The starting design is a 125-residue nanobody that sits against a mostly helical face of its target, a stress-response A/B barrel domain-containing protein from Aquimarina. Every structure and every effect on binding described here comes from computation, not experiment.

Target sequence: MIKGKLIHTVFFWLNNPDNDKERKTFEQGVSRLLNECEHITSSHLGTPAKTTKRPVIDTSYTYCIVVTFESIKEHDLYQEDPIHLKFIEENKNLWKKVQIYDSSSL

Starting nanobody: EVQLVESGGGVVQPGGSLRLSCAASGFTYEMLVDYWYRQAAGIERELIAAISSSGIIYYVDSVKGRFTISRDNSENTMYLQMNSLRAEDTGLYYCARLYYDYSFPDFFQGIELSWGQGTLVTVSS

Predicted structure:
């Protein structure tokens, strides 16, 4: 059962997805963000899973980050948190594209 | 161009207080976060406090309860009230501002960090 009523899903495409040093830098930055922000209910950091390939599966991204919140209020506090904004400033040069999907539980 | 000027540093005895100021200037941008960093001799800069444009505040554990960050929007000035100062608080204190430069259409490309020149705080007997 997924905890939290708002699911914030973020896909990152890195500039250099085969560069091990840049991947470690990004992963460390995300881990710090997810550990230091107090408004998060639950979180996930992952890469494209090696499930059976199908036309509907998009594996072009480098990382998938999922963060859940109890409500929009906690989401907004997270977005404005100095730690979250510091993560963006420190790491923005590592990626070329970000795609976000926010989803409310029925 | 964002310009930041710190003031209020000086020499103080252990247990004393200082109030640092950071006056910001510049146009055509949106302020996102103001930060205070400190740098002791031979050590990398350490983030110690931050305040967002909406008033969300962060402190590193070593200063919680002793330092207070605040901002006066009408004077575009950020403050750090430092109480119960210890010898280990000695260092060069920098303010920094994270802002969005309106000349960029993409938020992530437009985020910039500007630094002040630093103000020295010495806590000694």
């Amino acid at each position: 059962m997924i905890k939290g009523k708002l699911i914030h899903t973020v896909f990152f495409w890195l500039n250099n997805p085969d560069n091990d040093k840049e991947r470690k830098t990004f992963e460390q930055g995300v881990s710090r963000l997810l550990n230091e922000c107090e408004h998060i209910t639950s979180s996930h950091l992952g890469t494209p899973a090696k499930t059976t390939k199908r036309p509907v599966i998009d594996t072009s991204y480098t990382y998938c980050i999922v963060v859940t919140f109890e409500s929009i209020k906690e989401h907004d506090l997270y977005q404005e948190d100095p730690i979250h904004l510091k993560f963006i400033e420190e790491n923005k040069n590592l990626w070329k594209k970000v795609q976000i999907y926010d989803s409310s539980s029925l | 161009e964002v310009q930041l000027v710190e003031s209020g540093g000086g020499v103080v005895q252990p247990g004393g207080s200082l109030r640092l100021s950071c006056a910001a200037s510049g146009f055509t941008y949106e302020m996102l976060v103001d930060y205070w960093y400190r740098q002791a001799a031979g050590i990398e800069r350490e983030l110690i406090a931050a305040i967002s444009s909406s008033g969300i505040i962060y402190y590193v554990d070593s200063v919680k309860g002793r330092f207070t960050i605040s901002r006066d929007n009408s004077e575009n000035t950020m403050y750090l009230q430092m109480n119960s100062l210890r010898a280990e608080d000695t260092g060069l204190y920098y303010c920094a501002r994270l802002y969005y430069d309106y000349s960029f259409p993409d938020f992530f490309q437009g985020i910039e960090l500007s630094w002040g020149q630093g103000t020295l705080v010495t806590v000694s007997s």

Numbering runs sequentially along each chain, not by an antibody scheme. The nanobody's CDR2 gathers around target Pro82, with help from Val33 in CDR1. Binder Tyr35, Tyr37 and Leu47 rest against target Lys86, while CDR3 covers target Leu85, Ile88 and Glu89 and reaches Trp95 and Val98. Each round mutates the parent, meaning the best design so far.

With A50I and S54Y installed in round 1, the nanobody is predicted to be a far inferior binder. In the parent, Ala50 touches target Pro82 and Ser54 hydrogen-bonds to target Glu80. The variant cannot be placed reliably, so crowding by the larger side chains is only an inference.

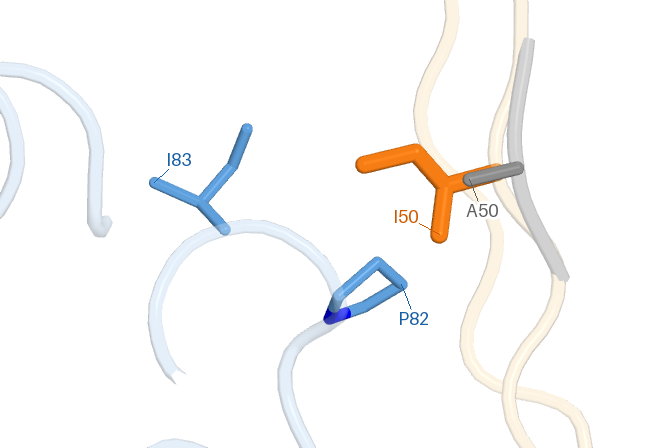
A50I overlaid on the parent's pose near target Pro82 and Ile83, with the old side chain gray, the new one orange and target residues blue. Throughout, dashed lines are the polar contacts of just the one model drawn; the description keeps to bonds found in a majority of the models.

With S52T and Y58F, round 2 likely ranks far below the parent. Binder Ser52 and Tyr58 lie against target Pro82 and Ile83, respectively. The mutations merely add a methyl group and remove a hydroxyl, and no dependable structure emerges to explain the cost.

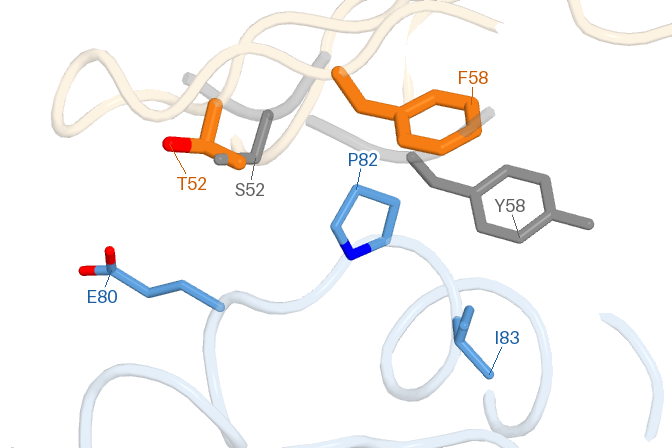
S52T and Y58F beside target Glu80, Pro82 and Ile83.

As for Y35I and S52D in round 3, the modelled binding is much looser, with no settled pose. Isoleucine removes the ring lying against target Lys86, and aspartate brings negative charge to the Pro82 contact, where the target's nearby Glu80 and Asp81 may repel it.

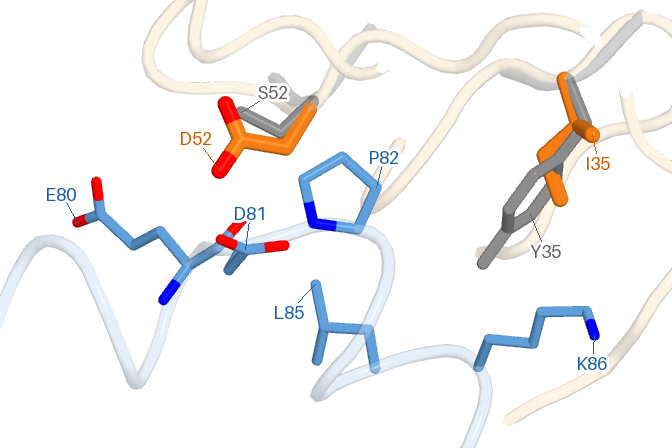
Y35I and S52D overlaid on the parent's pose near target Glu80, Asp81, Pro82 and Lys86.

For A50I and Y58R in round 4, the computation gives weaker binding. Added bulk at target Pro82, or the loss of an aromatic partner for target Ile83, could be responsible, but the new contacts are uncertain.

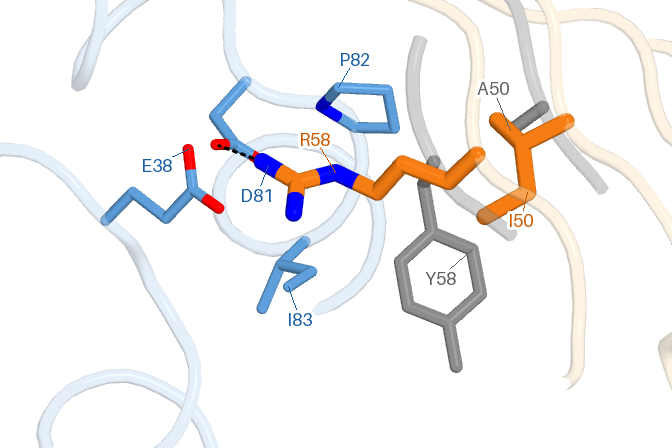
Y58R and A50I with target Glu38, Asp81, Pro82 and Ile83.

Following Y35M and L113R in round 5, the complex is predicted to be more stable. Binder Leu113 offers only a hydrocarbon surface to target Glu89. Arginine keeps that packing and adds salt bridges to Glu89 and Glu90, a natural match for this acidic patch. Binder Met35 gives up the tyrosine's contact with target Lys86 and finds no steady replacement.

Elsewhere, binder Leu98, Phe107 and Phe108 gain contacts with target Lys86, Leu85 and Ile100, respectively. The salt bridges plausibly drive the gain, though neither mutation is tested alone. Both carry forward into the new parent.

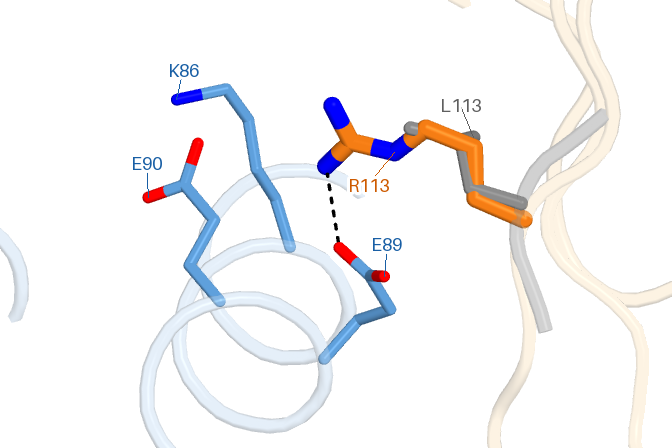
L113R with target Lys86, Glu89 and Glu90.

Round 6 installs V33Y and R113K, and the expected result is a far inferior binder with no clear pose. Tyrosine may be too large for valine's place against target Pro82 and Leu85. Lysine keeps the positive charge but lacks arginine's broad guanidinium group, which may help span neighbouring glutamates.

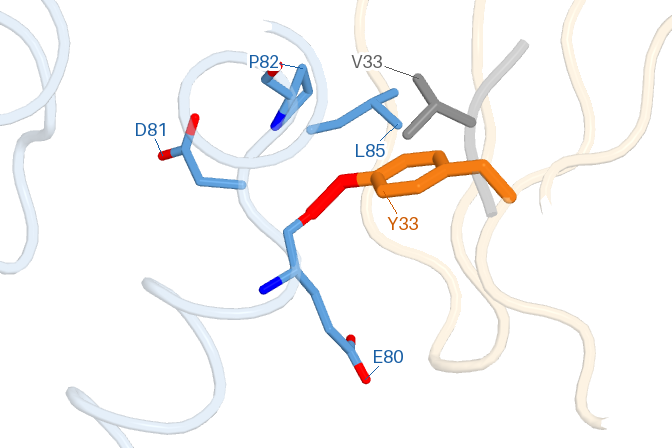
V33Y beside target Glu80, Asp81, Pro82 and Leu85.

With S52H and L98T, round 7 is predicted to rank far below the parent. Histidine may crowd target Pro82, while threonine shortens a side chain that lies across target Leu85, Lys86 and Glu89. Without a trustworthy pose, both explanations remain tentative.

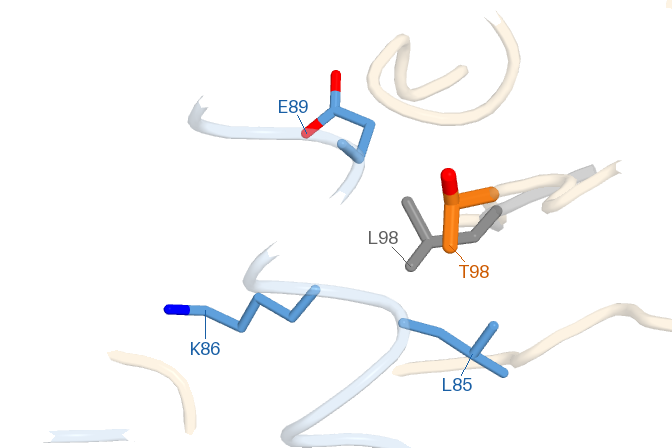
L98T overlaid on the parent's pose near target Leu85, Lys86 and Glu89.

Turning to E112W and R113H in round 8, the nanobody is modelled to bind much more loosely. Binder Glu112 forms a salt bridge with target Lys92, whereas tryptophan only leans against it. Binder His113 touches and hydrogen-bonds to target Glu89, but the salt bridges to Glu89 and Glu90 disappear. Binder Gln109 also loses its backbone hydrogen bond to Lys92. Both mutated positions still meet the target, which suggests that contact alone cannot replace charge pairing here.

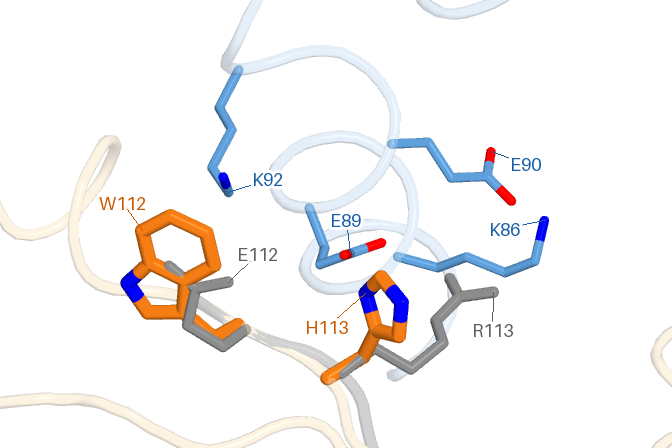
R113H and E112W with target Lys86, Glu89, Glu90 and Lys92.

Computed for L98D and Q109E in round 9: much weaker binding, with no reliable placement. Aspartate puts a charge where leucine meets target Leu85 and Glu89, and glutamate replaces a glutamine that hydrogen-bonds to the backbone of target Lys92. Extra acids probably suit this glutamate-bearing helix poorly.

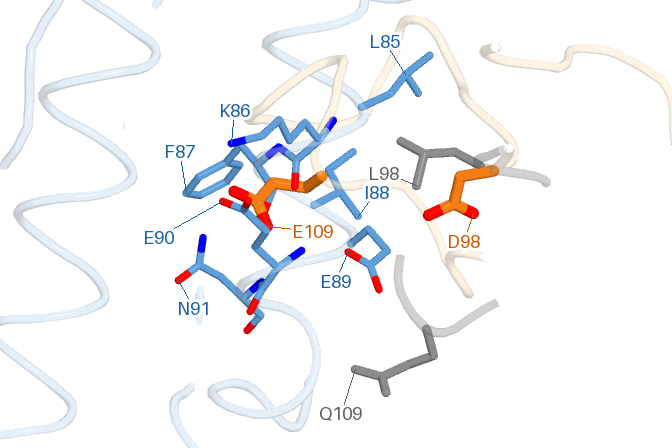
L98D and Q109E overlaid on the parent's pose along target Leu85 through Asn91.

Following L32I and R113D in round 10, the predicted complex is far less stable and its geometry uncertain. Binder Leu32 only grazes target Leu85, so the likelier cause is the charge reversal, which would set aspartate against target Glu89 and Glu90.

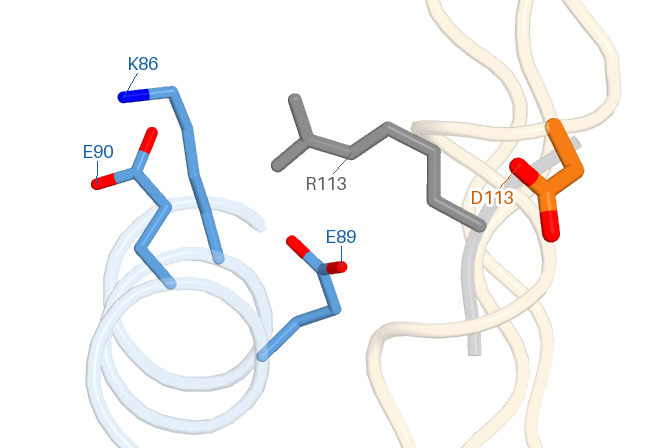
R113D overlaid on the parent's pose near target Lys86, Glu89 and Glu90.

With I111D and R113K in place, round 11 is expected to yield a far poorer binder. The parent's Ile111 nestles against target Ile88 and Glu89, and its backbone hydrogen-bonds to Lys92. Aspartate would trade hydrophobic packing for likely repulsion, although no firm pose is available and the lysine may contribute too.

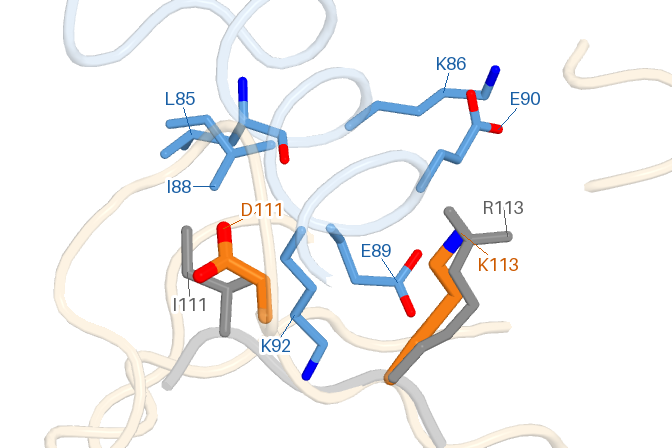
I111D and R113K overlaid on the parent's pose near target Ile88, Glu89, Glu90 and Lys92.

With S54K and R113Y, round 12 likely falls far below the parent. Lysine might seem a good partner for target Glu80, but it is much longer than the serine that hydrogen-bonds there. Tyrosine cannot form arginine's salt bridges. The variant's own contacts remain unresolved.

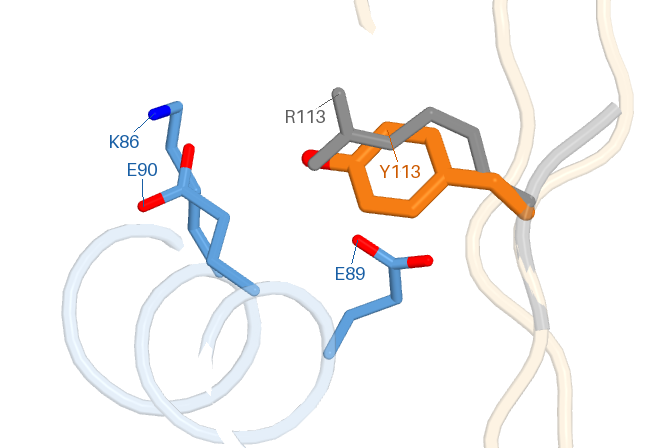
R113Y with target Lys86, Glu89 and Glu90.

As for V33A and F108Y in round 13, the nanobody is predicted to bind more tightly. Binder Tyr108 keeps phenylalanine's contacts with target Ile88, Trp95, Val98 and Ile100, and adds packing against Phe12 and a backbone hydrogen bond to Trp95. Binder Ala33 only brushes target Pro82 and Leu85, and binder Gln109 loses its backbone hydrogen bond to target Lys92.

A fuller fit to the hydrophobic patch plausibly outweighs those losses, though the smaller alanine could itself help the nanobody settle. Both mutations join the parent.

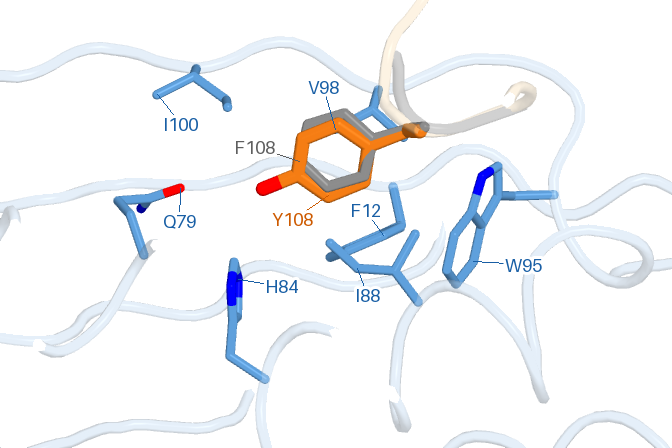
F108Y among target Phe12, Ile88, Trp95, Val98 and Ile100.

For L98I and E112Q in round 14, the computed binding is weaker. Binder Ile98 still reaches target Glu89 but loses Leu85, and neutral Gln112 trades the salt bridge to target Lys92 for glancing contacts. A new contact between binder Met35 and target Pro82 apparently does not compensate.

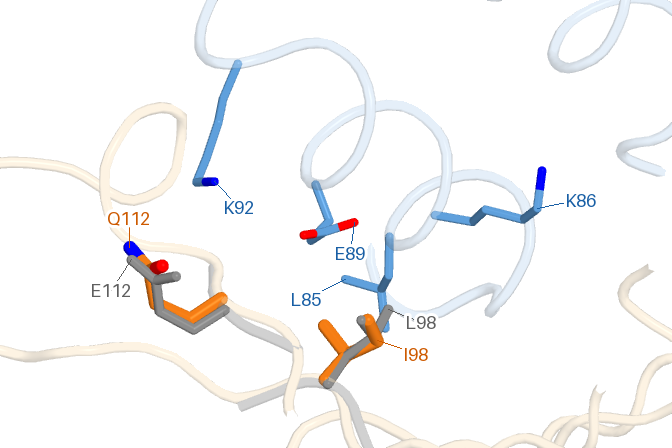
L98I and E112Q with target Leu85, Lys86, Glu89 and Lys92.

Following M35Y and E112Q in round 15, the modelled complex is less stable. The restored tyrosine meets target Pro82 and Lys86 and hydrogen-bonds to the Pro82 backbone, and binder Gln109 regains its backbone bond to target Lys92. However, the salt bridge to Lys92 is lost again, and binder Tyr108 lets go of target Phe12 and Trp95. Its recurrence makes E112Q a suspect, without isolating it.

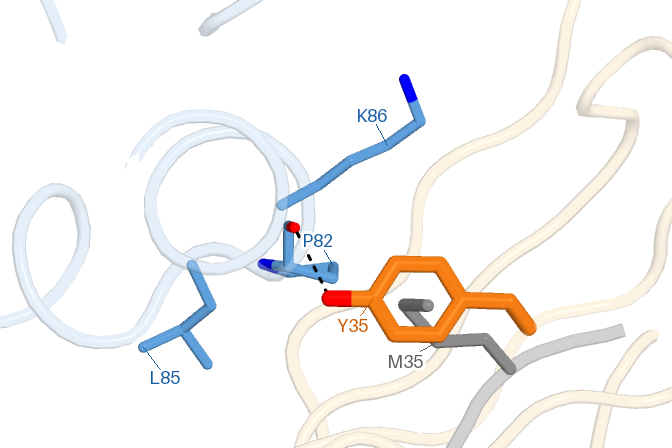
M35Y with target Pro82, Leu85 and Lys86.

With S52P and Y108N installed in round 16, the prediction is a far inferior binder that lacks a well-defined pose. Proline may distort CDR2 beside target Pro82, and small, polar asparagine is unlikely to cover the hydrophobic patch as tyrosine does.

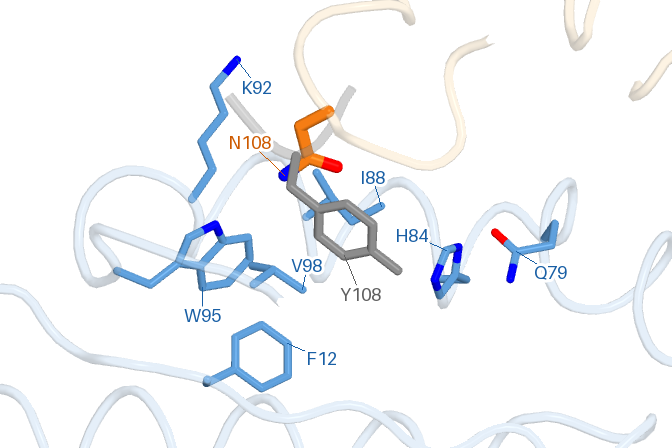
Y108N with target Phe12, Ile88, Lys92, Trp95 and Val98.

The best design is therefore the one from round 13, carrying V33A, Y35M, F108Y and L113R. Its predicted binding is far better than that of the start, and its interface is modelled with moderate confidence.

Final nanobody: EVQLVESGGGVVQPGGSLRLSCAASGFTYEMLADMWYRQAAGIERELIAAISSSGIIYYVDSVKGRFTISRDNSENTMYLQMNSLRAEDTGLYYCARLYYDYSFPDFYQGIERSWGQGTLVTVSS

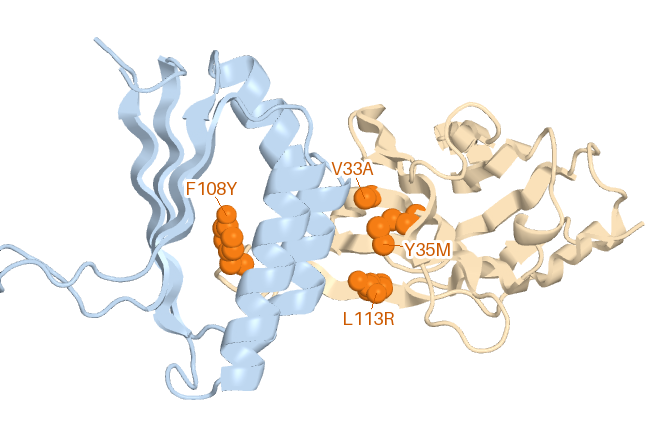
The final complex, with the target pale blue, the binder pale orange and the side chains that differ from the start as orange spheres.

For this target, the predictions favor a CDR3 that combines hydrophobic packing with matched charges. Binder position 108 suits an aromatic ring, tyrosine in the best design, against target Phe12, Ile88, Trp95, Val98 and Ile100. Binder Leu98 and Ile111 supply nonpolar cover for the helix around target Leu85. Binder Arg113 pairs with target Glu89 and Glu90, and binder Glu112 with target Lys92. Around target Glu80 and Pro82, the favored binder residues Ala33, Ala50, Ser52 and Ser54 are small, with Ile56 and Tyr58 packing alongside.

Because the mutations come in pairs, each single-position preference is an inference. Taken together, the predictions argue against adding bulk around target Pro82, placing acids at binder positions 98, 111 or 113, and replacing either salt-bridging CDR3 residue, even with a close chemical relative.